# Nanobody designs against a carrier domain-containing protein

The target was a carrier domain-containing protein from Burkholderiales.

Target sequence: MTTVHTQGIEQLRHWLESRNKEGVEITDDLDLIEARLVDSLSFVEFIYIISEASGQEVDPENLDLEKLKTLRAIAQTYF

Starting nanobody, numbered sequentially rather than by an antibody scheme: QVQLVESGGGLVQAGGSLRLSCAASERISSINPMGWFRQAPGKEREFVAAINEVIADGDYADSVKGRFTISRDNNKNTISLQMNSLKPEDTAVYYCAAPKGLSYDIATGEGLHWGQGTQVTVSS

The predicted pose of the binder on its target:
């Protein structure tokens, strides 16, 4: 149960890599939105993966986009 | 069931502009995209543009970047597509689309509500 968070952040990395058509380096500080790894089309799936992987409900009505822009921020906020 | 109603299509000369609008019968969640697809005669329906309320920039097909601008007005449950520098190859029926729920695929159109379409014809 408690290991879901560690597996989950790697699940998110794999999902981001599957979208990484241009082969950019996905560092912990890469702005995922500016890099277009997350866009308006994929945003729902992105939120779902974070929720599933972290075991936390991510409230779509109270999102802080700044905490969703990098893997570091996502890990600190939800994991 | 949400209904989507497009307007603004018509006949225009190459180099001209048109503005399409789409009204949804009920509010679409801020994280869900609304967008435009188009289908030219004898071709498969293709993605044009989409936007949600959270990410300010729209997403665009490469063929329309720099010429088309999508915007969203959540107070009126509408999206608009400003189409500038129109070319004959932009001739198509334009469809508004939005997700039915959480499970959808923009690439295939699975899980989306669709409007009736509005014809855009660009003459040379």
């Amino acid at each position: 149960m408690t290991t879901v968070h560690t597996q989950g952040i790697e699940q998110l990395r794999h999902w981001l890599e599957s979208r990484n058509k241009e082969g950019v380096e996905i560092t912990d500080d890469l702005d995922l939105i500016e890099a277009r790894l997350v866009d308006s089309l994929s945003f729902v799936e992105f939120i779902y993966i974070i929720s599933e992987a972290s075991g936390q409900e991510v409230d779509p009505e109270n999102l802080d986009l700044e905490k969703l822009k990098t893997l570091r921020a996502i890990a600190q906020t939800y994991f | 069931q949400v209904q989507l109603v497009e307007s603004g299509g018509g006949l225009v000369q190459a180099g001209g502009s048109l503005r399409l609008s789409c009204a949804a019968s009920e509010r679409i969640s801020s994280i869900n995209p609304m967008g435009w697809f188009r289908q030219a005669p004898g071709k498969e329906r293709e993605f044009v543009a989409a936007i949600n309320e959270v990410i300010a920039d729209g997403d665009y097909a490469d063929s329309v970047k720099g010429r088309f601008t999508i915007s969203r007005d959540n107070n009126k449950n509408t999206i608009s597509l400003q189409m500038n520098s129109l070319k004959p190859e932009d001739t198509a029926v334009y469809y508004c689309a939005a997700p039915k729920g959480l499970s959808y695929d923009i690439a295939t159109g699975e899980g989306l509500h669709w409007g009736q379409g509005t014809q855009v014809t660009v003459s040379s």

All structures and binding outcomes here were predicted by computer, not measured.

## N to D at position 32, I to L at 51, N to Y at 52

The binder's N52, in CDR2, rested against target S40, while N32 and I51 only grazed target V44 and S40, respectively. In silico, the replacements greatly lowered affinity relative to the starting baseline. No reliable pose emerged, so the cause was uncertain, though tyrosine may have been too bulky beside target S40.

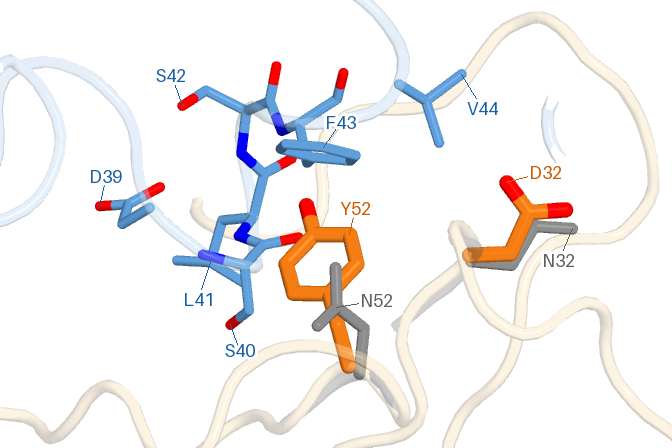
Replacements at 52 and 32 overlaid on the baseline pose near target S40 and V44, with old side chains gray, new ones orange and target residues blue. In every panel, a dashed line is a polar contact in that particular model; the text goes by what most predictions agree on, which may be fewer bonds.

## S to F at position 30, I to Y at 55, L to V at 102

I55 in CDR2 lay against target D39 and F43; the binder's S30 and L102 brushed target P60 and V44, respectively. This form was predicted to perform worse than the baseline. It could not be placed with confidence, but a large polar ring may have fitted poorly in isoleucine's place.

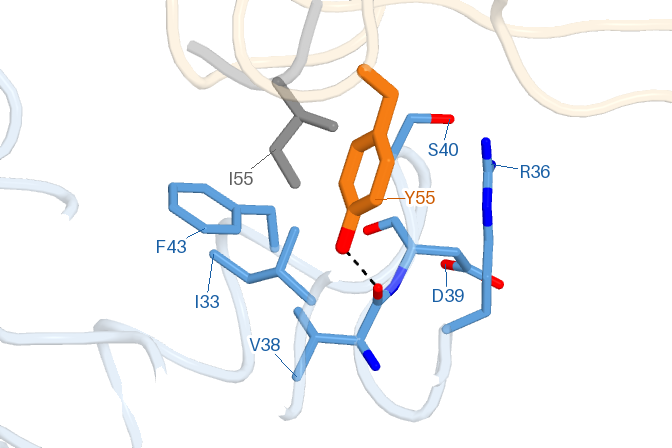
I to Y at position 55, near target D39 and F43.

## S to A at position 30, P to T at 33, I to P at 51

All three old residues were peripheral, S30 near target P60, and P33 and I51 near target S40. The design's modelled binding fell far short of the baseline's. There was no dependable pose to explain this, although removing one proline and adding another could have reshaped the loops.

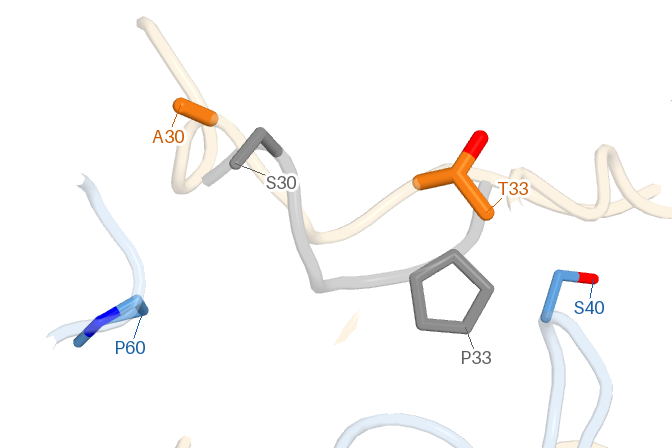
Replacements at 33 and 30 overlaid on the baseline pose, near target S40 and P60.

## N to S at position 32, A to L at 50, D to S at 59

D59 in CDR2 formed a salt bridge with target R36 and hydrogen bonds with target S40 and L41. The binder's A50 also met that leucine, and N32 skimmed target V44. The replacements were expected to lower affinity. The pose was uncertain, but serine was plausibly too short to preserve aspartate's bonds.

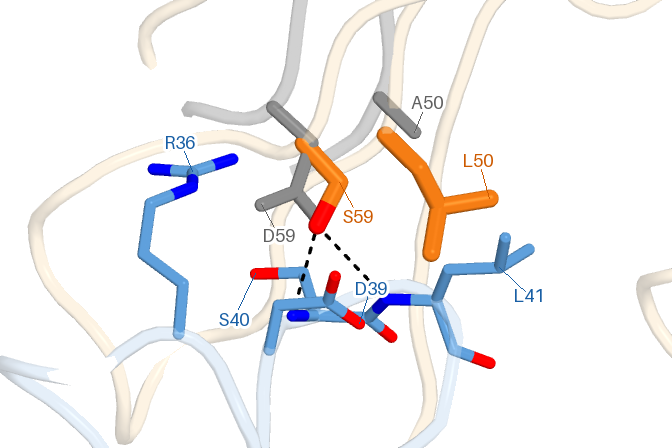
Replacements at 59 and 50, near target R36, D39, S40 and L41.

## N to A at position 52, V to I at 54, D to F at 57

Within CDR2, N52 touched target S40, V54 met target F43 and L65, and D57 scarcely reached target R36. This form performed better in the calculation and became the baseline.

A52 and F57 made backbone hydrogen bonds with target S40. F57 also lay across target I33, R36 and D39, and I54 extended to target L63. Broader nonpolar packing probably helped offset the losses: D59's salt bridge, one of its bonds to target S40, and I55's contact with target D39.

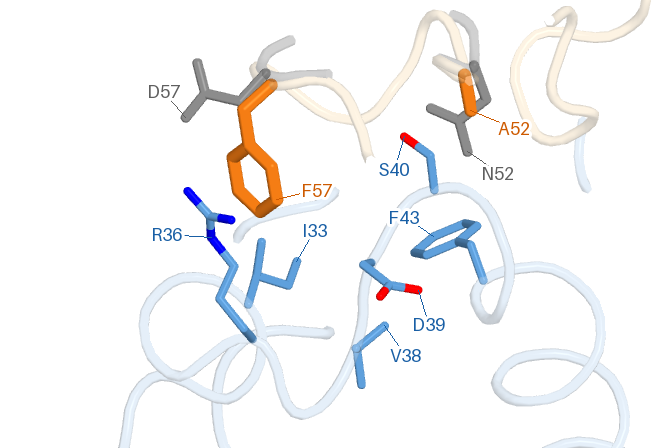
Replacements at 57 and 52, near target I33, R36, D39 and S40.

## I to T at position 54, F to K at 57, L to D at 102

I54 and F57 held their newly formed contacts, while L102 in CDR3 grazed target V44. Predicted binding greatly underperformed the baseline. No credible pose remained, perhaps because three nonpolar side chains had become polar or charged against a largely hydrophobic surface.

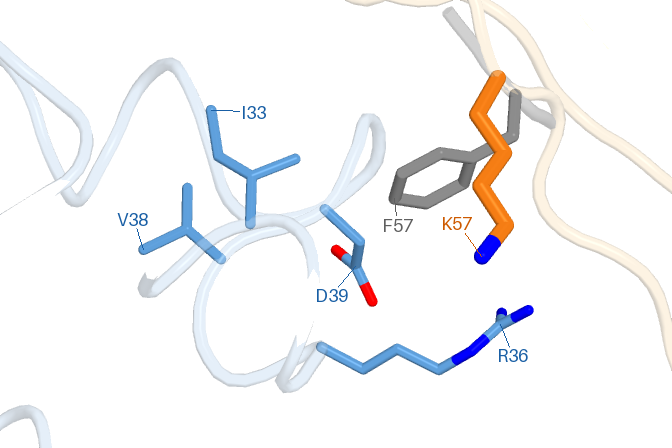
F to K at position 57, near target I33, R36 and D39.

## S to R at position 30, P to A at 99, Y to L at 104

S30 in CDR1 had little contact with target P60. In CDR3, P99 made no lasting contact and Y104 brushed target L41 and V44. In silico, the replacements raised affinity, and all three entered the baseline.

R30 hydrogen-bonded to the backbone of target P60 and L63 and leaned on target E61. Arginine's long reach toward backbone carbonyls was the likeliest explanation, since A99 and L104 added no contacts, but it was not tested alone.

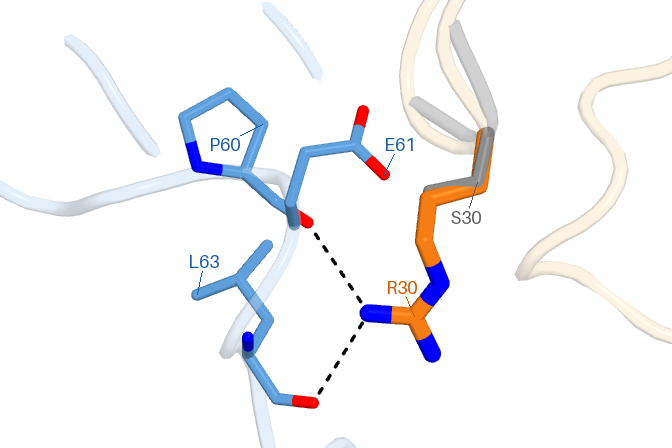
S to R at position 30, near target P60, E61 and L63.

## R to W at position 30, I to S at 55, G to M at 101

R30 held the target backbone, I55 now met target I33, S40 and F43, and G101 skimmed target V44. This form was computed to perform far worse than the baseline. Its placement was unresolved, but tryptophan probably could not reproduce arginine's bonds, and serine offered little packing surface.

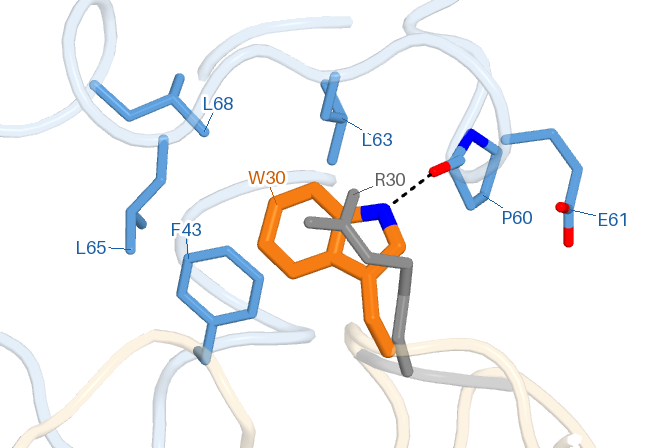
R to W at position 30, near target P60, E61 and L63.

## I to S at position 55, F to Y at 57, I to V at 106

I55 and F57 both contacted target I33 and S40, and I106 in CDR3 rested on target L41. The design's predicted binding lagged far behind the baseline's. No trustworthy pose was found; shortening two hydrophobic side chains or burying a new hydroxyl may have been costly.

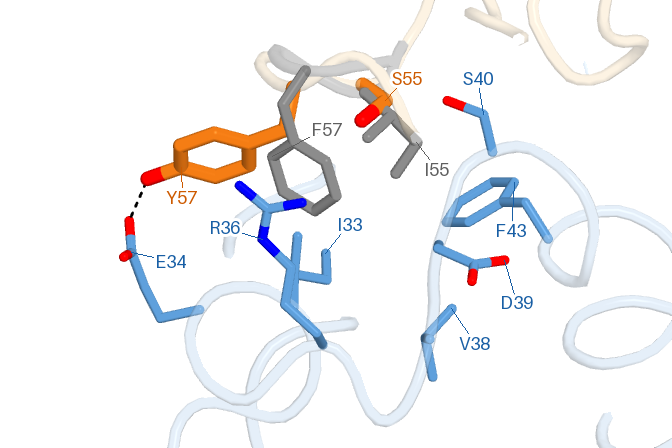
Replacements at 57 and 55, near target I33, R36 and F43.

## R to S at position 30, F to D at 57, T to S at 108

R30 bonded to the target loop around P60, F57 covered target I33, R36 and D39, and T108 had no stable partner. The replacements were predicted to reduce affinity.

S30 lost the hydrogen bonds, and D57 traded ring packing for a salt bridge with target R36. Apparently neither that bridge nor L104's new contact with target E45 compensated.

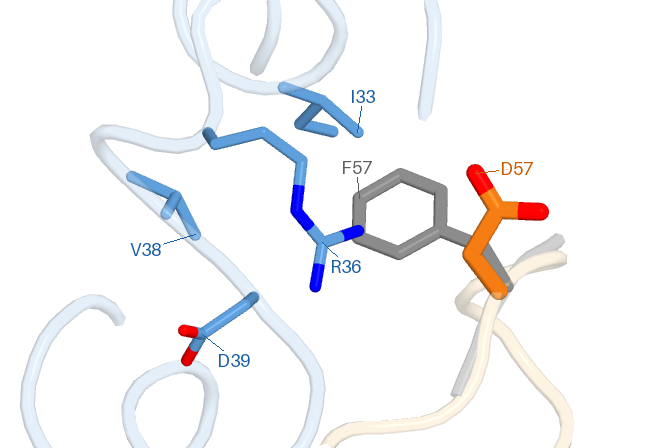
F to D at position 57, near target I33, R36 and D39.

## S to T at position 29, R to I at 30, I to K at 106

S29 hydrogen-bonded to target E61 alongside R30's backbone bonds, and I106 met target L41. In the model, this form performed far worse than the baseline.

T29 and I30 lost those bonds, and L102 no longer packed against target V44. K106 still touched target L41 but brought charge to a nonpolar contact. The loosened CDR1 probably contributed.

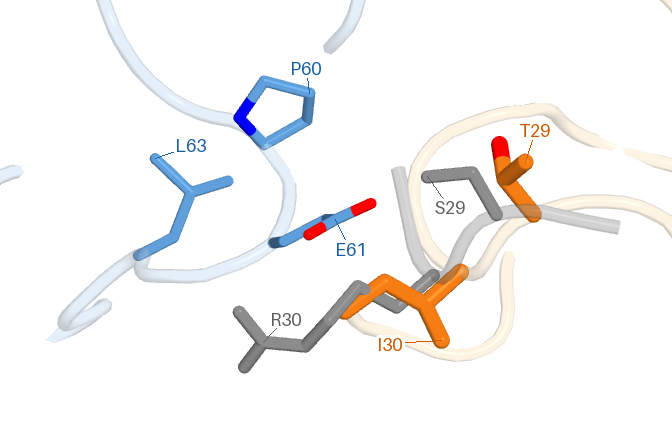
Replacements at 30 and 29, near target P60, E61 and L63.

## I to V at position 54, F to D at 57

I54 contacted target F43, L63 and L65, while F57 spanned target I33, R36 and D39. With both starting residues restored, computed binding underperformed the baseline.

V54 retained only target F43, and D57 merely grazed target R36 and S40. This suggested that the larger hydrophobic pair mattered even with A52 present.

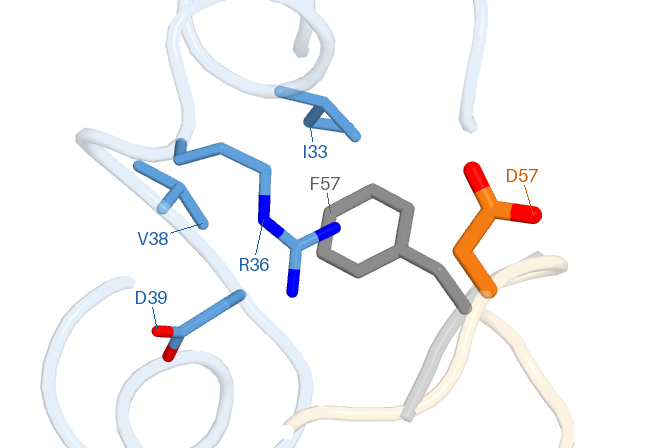
F to D at position 57, beside target I33, R36, V38 and D39.

## I to K at position 51, L to F at 104

I51 and L104 made only glancing contact with target S40 and L41, respectively. The replacements were expected to raise affinity, and both joined the baseline.

F104 settled against target V44, and the binder's P33 gained contact with target L41. K51 remained marginal, so fuller coverage of the target helix seemed the likelier cause, although the replacements were not separated.

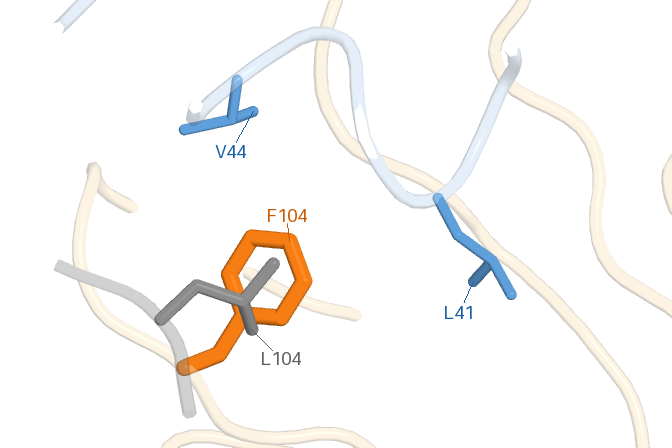
L to F at position 104, near target L41 and V44.

## I to N at position 31, A to L at 50

I31 in CDR1 nestled among target F43, V44 and P60, and A50 touched target L41. This form was predicted to perform much worse than the baseline.

N31 bonded to the backbone of target P60 but packed only against target F43. L50 still met target L41, while the binder's S29, R30 and P33 each lost an interaction. A polar amide probably suited this hydrophobic site poorly.

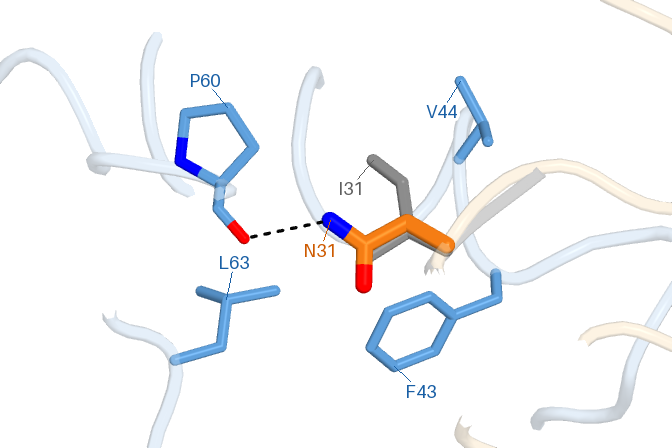
I to N at position 31, near target F43, V44 and P60.

## N to L at position 32, D to W at 59

N32 brushed target V44. D59 bonded to the backbone of target S40 and L41, despite lying near the like-charged target D39. Modelled binding fell far below the baseline's.

L32 stayed peripheral. W59 touched target D39 and L41 without those bonds, and the binder's S29, P33 and A50 lost contacts. Aspartate's ability to accept backbone hydrogen bonds apparently outweighed its charge repulsion.

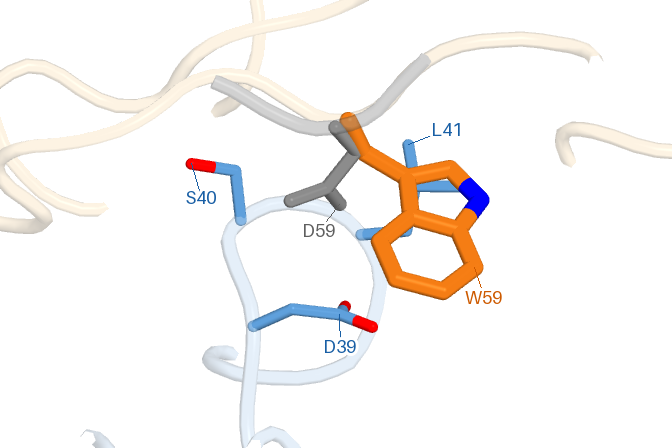
D to W at position 59, near target D39, S40 and L41.

## A to L at position 52, F to Y at 57, F to M at 104

A52 made a backbone hydrogen bond with target S40, F57 lay on target I33 and R36, and F104 covered target V44. In silico, the replacements sharply lowered affinity.

L52 reached target F43 but lost the bond, Y57 only skimmed target I33 and E34, and M104 disengaged. Contacts elsewhere were both gained and lost, suggesting that added bulk had shifted the fit.

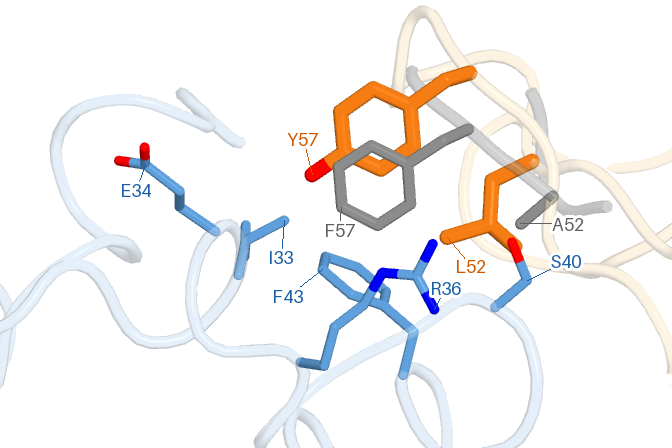
Replacements at 57 and 52, near target I33, E34, S40 and F43.

## R to Y at position 27, G to I at 58

R27 in CDR1 formed a salt bridge with target E61, whereas G58 in CDR2 had no persistent contact. This form's predicted performance was far worse than the baseline's.

Y27 hydrogen-bonded to target E61 but could not pair charges, and the binder's P33, A50 and D59 lost some packing. I58 also had no partner, but may have strained a loop that needed glycine's flexibility.

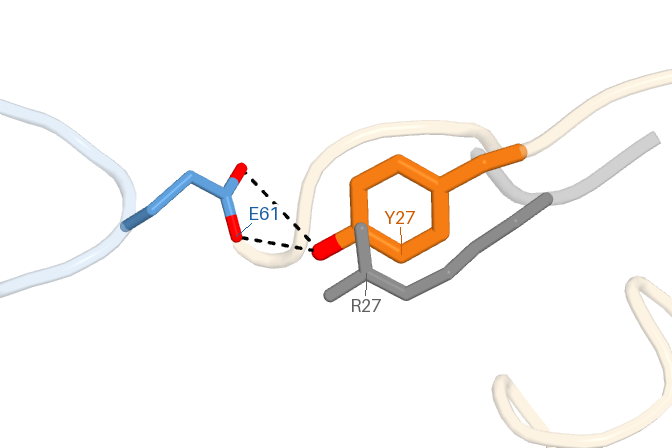
R to Y at position 27, near target E61.

## R to N at position 27, A to F at 50, F to I at 104

R27, A50 and F104 engaged target E61, L41 and V44, respectively. The design's computed binding underperformed the baseline.

F50 kept contact with target L41, but the binder's P33 lost it, and N27 and I104 had no steady partners. Losing the salt bridge and aromatic packing plausibly explained the decline.

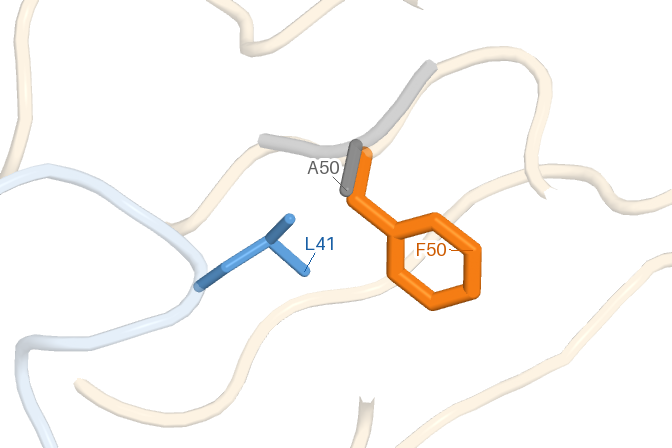
A to F at position 50, near target L41.

## The final design and what the predictions favored

The best design carried R30, K51, A52, I54, F57, A99 and F104. It had a confidently modelled interface and was predicted to bind far better than the start.

Final sequence: QVQLVESGGGLVQAGGSLRLSCAASERISRINPMGWFRQAPGKEREFVAAKAEIIAFGDYADSVKGRFTISRDNNKNTISLQMNSLKPEDTAVYYCAAAKGLSFDIATGEGLHWGQGTQVTVSS

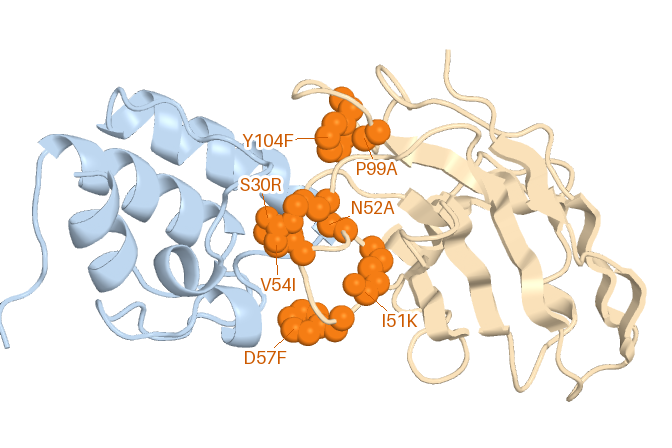
The final complex, with the target pale blue, the binder pale orange and side chains changed from the start as orange spheres.

The predictions favored broad hydrophobic coverage. The binder's I31, I54 and I55 surrounded target F43, and F57 covered target I33 and R36. Its L102 and F104 met target V44, while its P33, framework F47, A50 and I106 enclosed target L41.

The favored polar groups were an aspartate at 59 and an arginine at 30 to bond with the target backbone, with R27 and S29 facing target E61. Small residues at binder positions 50, 52 and 58 appeared to preserve the fit.

Designs fared worse in prediction when they enlarged those small residues, put polar groups at 31, 54, 55 or 57, or gave up the bonds at 30 or 59. Because replacements always came in groups, each single-position preference remained an inference.